Biochemist: The starting design is a 78-residue minibinder against UPF0102 protein E3J30_09650 from Chloroflexota.

The target: MKTRKSRRLIALTHQKRLGEWGEAEARRYLETQAYVFIERNFRVPEGEIDLVMQDGDIVVFVEVKARTSNKFGAPEESVSKVKRQRLQRAAWAFLQEHEMLDSSWRIDVVAIEASPNRTIRRLDHYPGAFDIDLNSL

The starting binder: MSEREILKKIKKRLRIQVQVLEMMIWRSSPEYRKLREEFEKNNGPSEYKKLNEEEIKLNEEIIEILKKLIKIFKKLLQ

This is the structural model for those sequences.
Amino acid sequence: MKTRKSRRLIALTHQKRLGEWGEAEARRYLETQAYVFIERNFRVPEGEIDLVMQDGDIVVFVEVKARTSNKFGAPEESVSKVKRQRLQRAAWAFLQEHEMLDSSWRIDVVAIEASPNRTIRRLDHYPGAFDIDLNSL
Amino acid sequence: MSEREILKKIKKRLRIQVQVLEMMIWRSSPEYRKLREEFEKNNGPSEYKKLNEEEIKLNEEIIEILKKLIKIFKKLLQ
Repeated sequence: MKTRKSRRLIALTHQKRLGEWGEAEARRYLETQAYVFIERNFRVPEGEIDLVMQDGDIVVFVEVKARTSNKFGAPEESVSKVKRQRLQRAAWAFLQEHEMLDSSWRIDVVAIEASPNRTIRRLDHYPGAFDIDLNSL
Repeated sequence: MSEREILKKIKKRLRIQVQVLEMMIWRSSPEYRKLREEFEKNNGPSEYKKLNEEEIKLNEEIIEILKKLIKIFKKLLQ
């Protein structure tokens, strides 16, 4: 009864779909706030950016955190110095590649608490989560 | 244009140059070389490898000069 294909499909459904769903929900929320979508899943050796959006003249790099909420308010709201550096370096790489180094930019965090059936219990948007570090790469 | 506005524009250009220099130094580090090698293993040696070759060629002497330049520029930004 439990074939290799069946087990693999179940695993892909549970883990991969939450991350992809979370990014789609974050993008949809930000679009309702008049942000304009630029790119998703930008990857360089420095790191990766989940979403790149535009808020007026500001380029916004978005870190999306989606969880099925068993530890609400835990360390997810704090980002280590190493992860901040990786996000800033990846953001800088995007700006350099697109010749936008003189643009205003910031990094936002969108945290999503979801039920297992993909109902949003809570969505928190933290604009400028690392704004104090924009000029200190 | 006022002197304050001119100074503000000059400081913005200096901040961008500091960022450029800091990234050049970091991209010449052994840490970045390891990340690049792992990235190329998973994604191929395409256009990204081309962008990083100049930064990898920085030698230790040039890196020290760039660090001194960053220090000078940061003092000007204060």

How does it sit?

Structural biologist: Helix 1 lies across target E46, R89, W92, L101 and D102, with binder R27 forming a salt bridge to E46. Helix 2 covers the target's R43–E46 stretch of strand and loop. All structures and outcomes here are predictions, with nothing measured in a lab. Each step mutates the template, the best binder so far.

Biochemist: What does Q19K/E22K/Y32F do?

Structural biologist: Computed binding holds level. Binder K19 still meets target W92, and F32 keeps target P45 and E46, suggesting that the tyrosine hydroxyl is dispensable. The template stays.

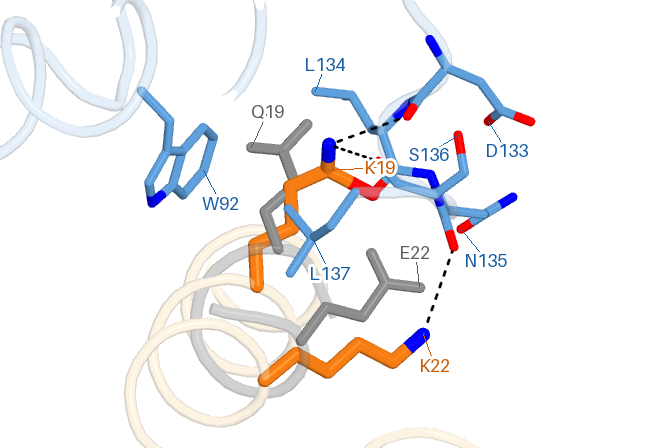
Q19K/E22K near target W92 and L137, with old side chains gray, new ones orange and target residues blue. The close-ups each come from a single predicted structure, whose polar contacts are dashed; only those that persist from model to model count as bonds in the text.

Biochemist: And F39Y?

Structural biologist: Computed binding is about the same, so the mutation isn't kept. This helix 2 ring still covers target R43, V44 and P45, adding a hydrogen bond to R43's backbone without evident benefit.

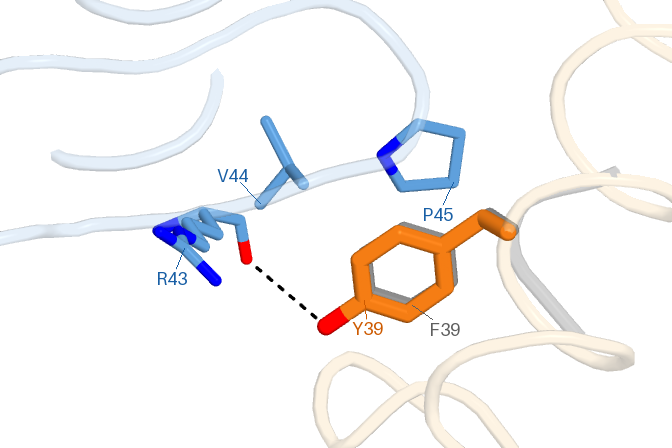
F39Y beside target R43, V44 and P45.

Biochemist: What about R15Q/V20P/R27E?

Structural biologist: Computed binding goes down, and no reliable pose emerges. Proline may disrupt helix 1, while E27 puts an acid where arginine pairs with target E46. Either could be responsible.

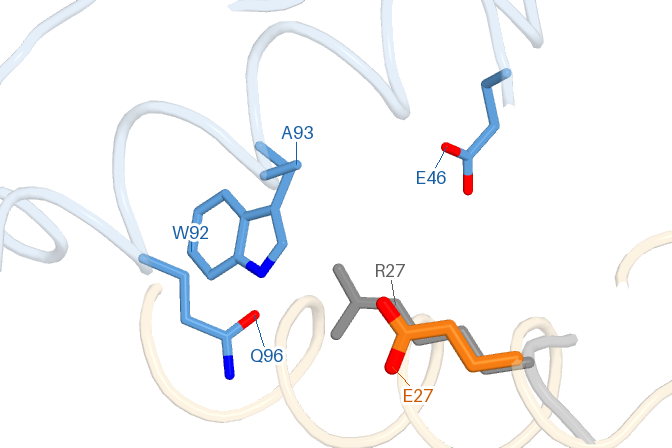
R27E near target E46 and Q96.

Biochemist: How does M23L/F39W/Y48W fare?

Structural biologist: Predicted binding drops. In the template, M23 touches target E46, R89 and W92, while F39 and the loop residue Y48 meet target V44. Larger rings might crowd that strand, but the variant's placement is uncertain.

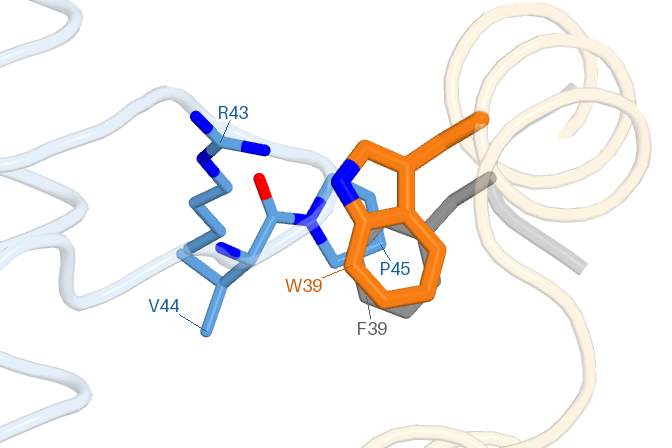
F39W with target R43, V44 and P45.

Biochemist: And K12E/F39L/Y48P?

Structural biologist: Computed binding falls sharply, leaving no dependable pose. Glutamate cannot donate binder K12's hydrogen bond to the target D102 backbone, and leucine may cover target P45 less well than a ring.

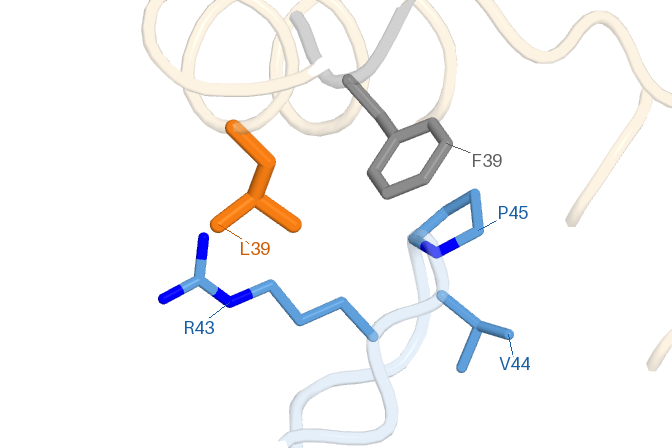
F39L overlaid on the template's pose, by target R43–P45.

Biochemist: What comes of V20T/F39P/Y48L?

Structural biologist: Computed binding declines. The original residues touch target W92 and R43–P45. The new pose is unclear, though proline removes the ring at 39 and plausibly distorts helix 2.

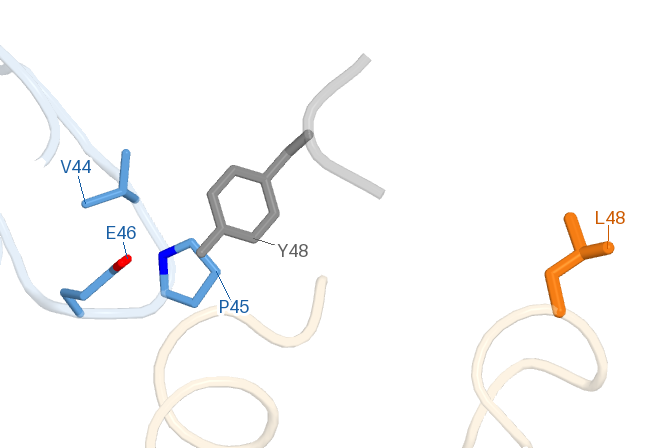
Y48L overlaid on the template's pose, near target V44–E46.

Biochemist: What about W26Y alone?

Structural biologist: It lowers computed binding. Binder W26, in helix 1, rests against target E46 and R89, whereas tyrosine finds no lasting contact. The binder shifts, and its K12 and I16 let go of target D102. Perhaps the hydroxyl suits this spot poorly.

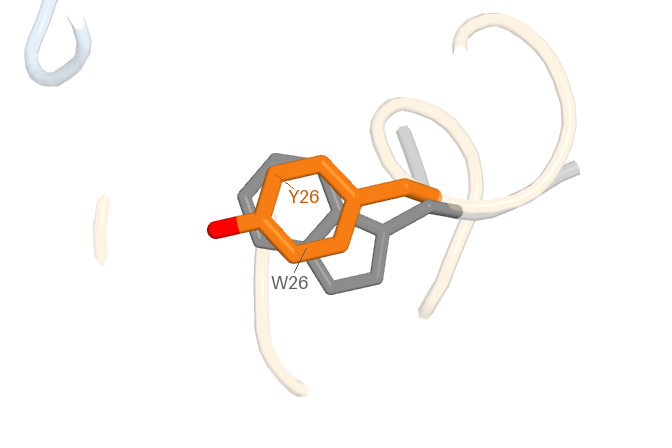
W26Y, with the old binder laid onto the new pose.

Biochemist: And Q19I?

Structural biologist: Computed binding goes up, making this the template. Position 19, in helix 1, keeps target W92 and trades target L137 for S136. A nonpolar side chain probably suits the tryptophan's face better than an amide does.

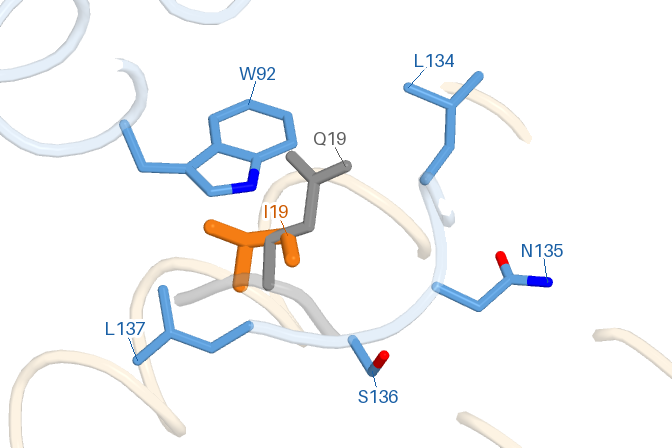
Q19I beside target W92, S136 and L137.

Biochemist: What does R15H/E22A/N43D do to that template?

Structural biologist: Predicted binding goes far down, with no trustworthy pose. Template R15 hydrogen-bonds to target N135, and E22 to the backbone of target L137, so the mutations may loosen the hold on the target's tail.

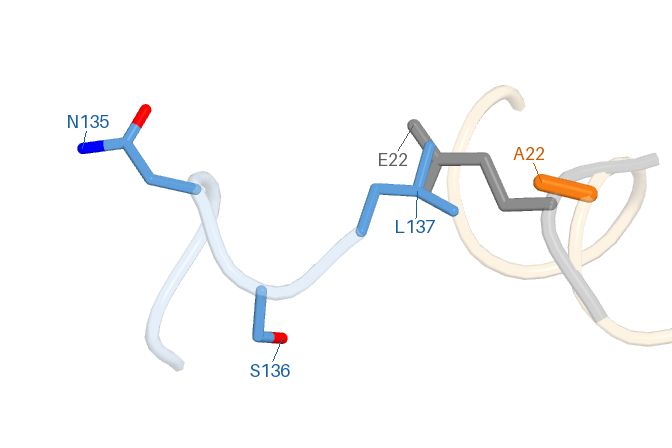
E22A near target N135, S136 and L137.

Biochemist: And E22A/Y32K/L35Y?

Structural biologist: There is a large fall in computed binding. Binder A22 loses the hydrogen bond to target L137, and the pose shifts. Lysine replaces a ring lying on target P45 and E46 and brings positive charge near target R89, probably repelling it. Binder Y35 still touches P45.

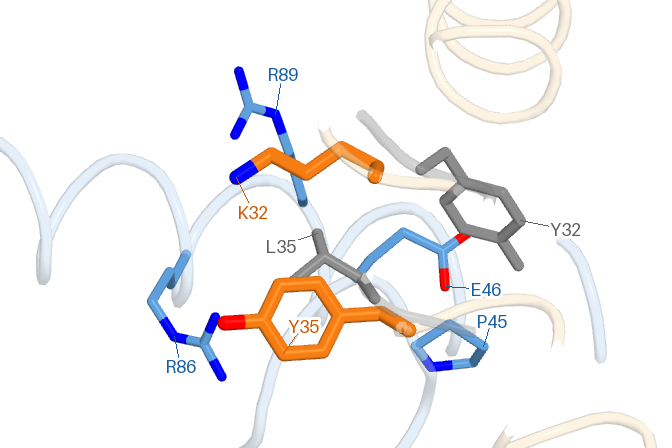
Y32K/L35Y near target P45, E46 and R89.

Biochemist: How about V18I/W26F/N42E?

Structural biologist: Computed binding rises, and all three mutations enter the template. Binder F26 keeps target E46 and R89 but gives up L137. Neither I18 nor E42 on the binder touches the target steadily. A better-fitting ring is plausible, but its effect isn't isolated.

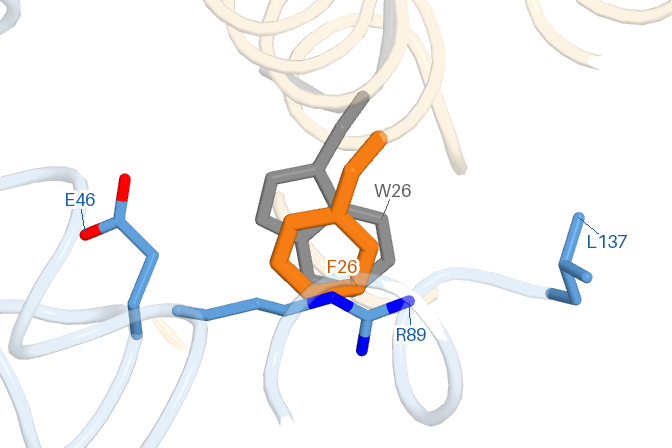
W26F beside target E46, R89 and L137.

Biochemist: What does Y32R do?

Structural biologist: It sends computed binding steeply down, and the binder cannot be placed reliably. As with lysine, the likely costs are losing the ring against target P45 and adding positive charge near target R89.

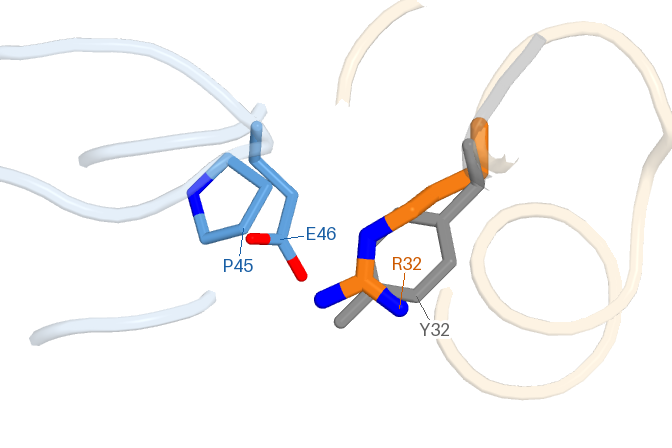
Y32R by target P45 and E46.

Biochemist: And F26P/F39Y/K74Y?

Structural biologist: Computed binding drops a long way, and the pose is uncertain. Proline is the main suspect, since it removes the ring against target R89 and could kink helix 1. F39Y alone is neutral earlier, and binder K74, in helix 3, has no regular target partner.

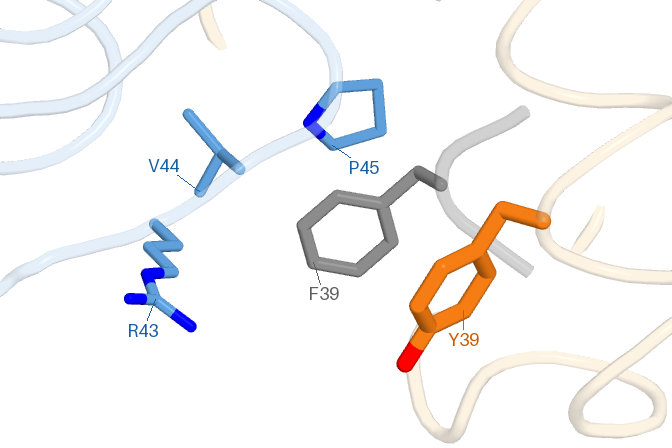
F39Y overlaid on the template's pose, by target R43–P45.

Biochemist: What about I16V/F26L/K74H?

Structural biologist: Modelled binding goes down. Binder V16 keeps target L101 but loses D102, and binder L26 keeps target R89 but loses E46. Each smaller side chain seems unable to span both partners.

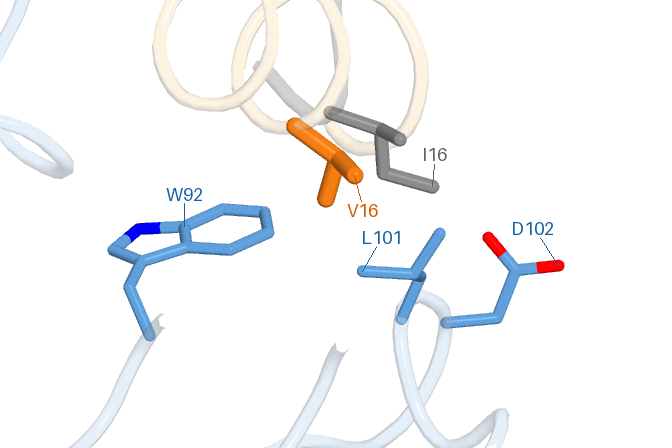
I16V near target L101 and D102.

Biochemist: And F26W/R27E/R36S?

Structural biologist: Computed binding is much lower. Binder W26 gains a hydrogen bond to target E46, and S36 retains target P45. But E27 loses both the salt bridge to E46 and the hydrogen bond to target Q96, probably the greater cost.

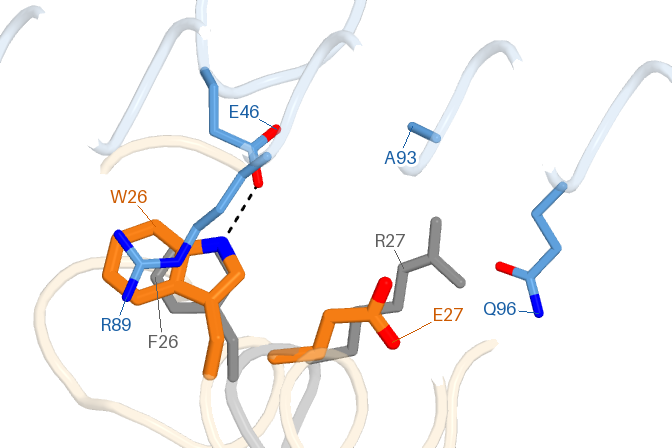
F26W/R27E near target E46, R89 and Q96.

Biochemist: What happens with E22F/F26R/F39M?

Structural biologist: Computed binding goes down heavily, and no clear pose remains. Arginine at 26 would face the like charge of target R89, and methionine removes the ring over target R43–P45. Binder E22, which lies against target W92 in the template, also becomes bulkier. Any of these could contribute.

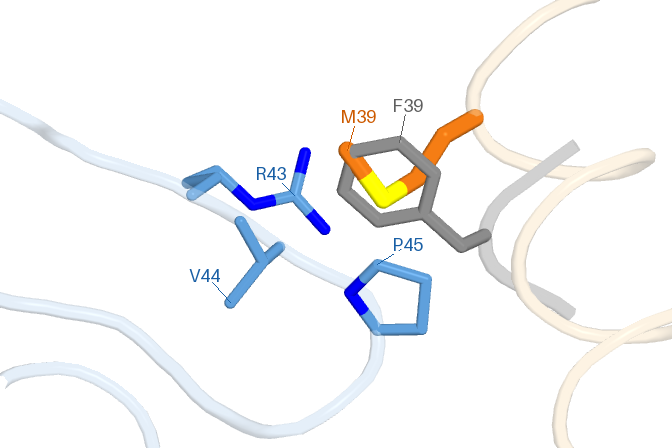
F39M beside target R43, V44 and P45.

Biochemist: How does K12E/I16V/F26D turn out?

Structural biologist: Predicted binding plunges. Neither new acid holds a contact, so position 12 loses target D102 and position 26 loses target E46 and R89. Binder V16 also misses D102. Repulsion from those target acids may contribute.

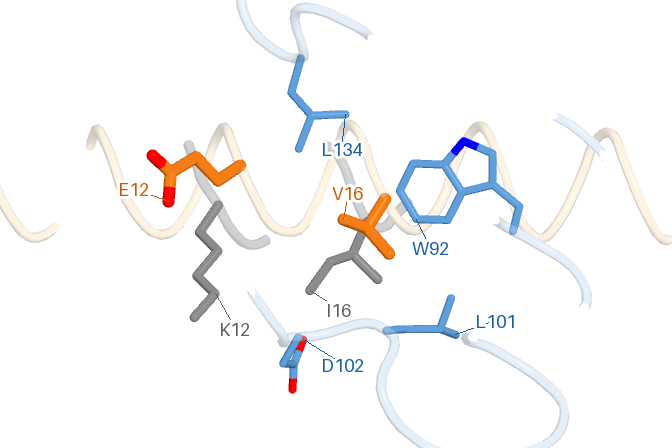
K12E/I16V near target L101 and D102.

Biochemist: And R15L/L35M/Y48F?

Structural biologist: Computed binding hardly moves, so the template stands. Binder position 15 swaps a salt bridge with target D133 for nonpolar contact with target L134, which may compensate. Binder M35 settles against target P45, while F48 gives up only a glancing touch on target V44.

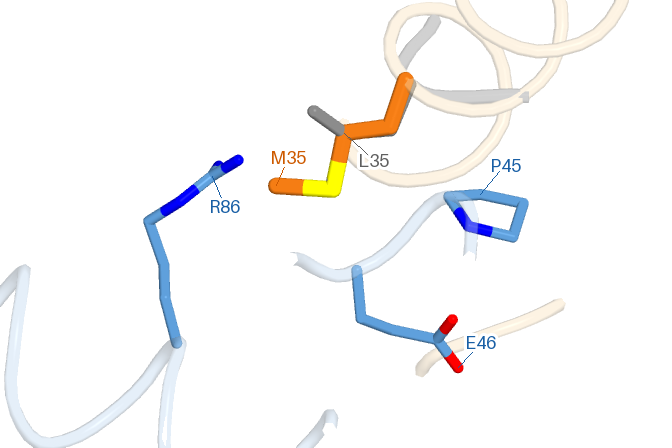
L35M near target P45, E46 and R86.

Biochemist: What does E22Q/R36A/F39Y do?

Structural biologist: Computed binding goes up, and this becomes the template. Binder Q22 leaves target W92 to lie against target L137 and hydrogen-bond to its backbone, and binder M23 now reaches L137 too. Binder A36 keeps target P45, while Y39 adds a hydrogen bond to the backbone of target R43. F39Y alone is neutral on the starting design, so the gain may come from the other mutations or from the combination.

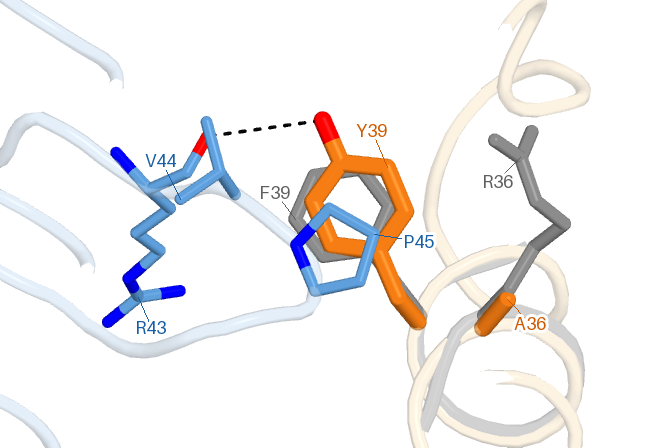
R36A/F39Y beside target R43, V44 and P45.

Biochemist: Which design comes out best overall?

Structural biologist: That one, carrying V18I/Q19I/E22Q/W26F/R36A/F39Y/N42E. Its computed binding is far above the starting design's, and its interface is predicted with confidence.

Its sequence: MSEREILKKIKKRLRIQIIVLQMMIFRSSPEYRKLAEEYEKENGPSEYKKLNEEEIKLNEEIIEILKKLIKIFKKLLQ

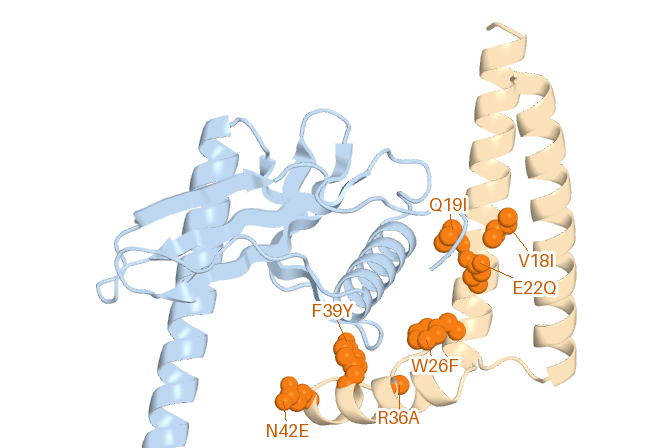
The final complex, with the target pale blue, the binder pale orange and side chains that differ from the start as orange spheres.

Biochemist: So what does this target want from a binder?

Structural biologist: Along helix 1, the predictions favor K12 and I16 against the target's L101–D102 loop, nonpolar I19 and M23 on target W92, and a side chain at 22 that can hydrogen-bond to the target's tail. They favor phenylalanine at 26, or tryptophan, across target E46 and R89, with arginine at 27 pairing with E46. On helix 2, they favor phenylalanine or tyrosine at 32 and 39, around target P45.

They disfavor acids at 12 and 27, positive charge at 32, tyrosine or charged residues at 26, and prolines within either helix. Only Q19I, W26Y, Y32R and F39Y are tried alone, so the other preferences are inferences from contacts and grouped mutations.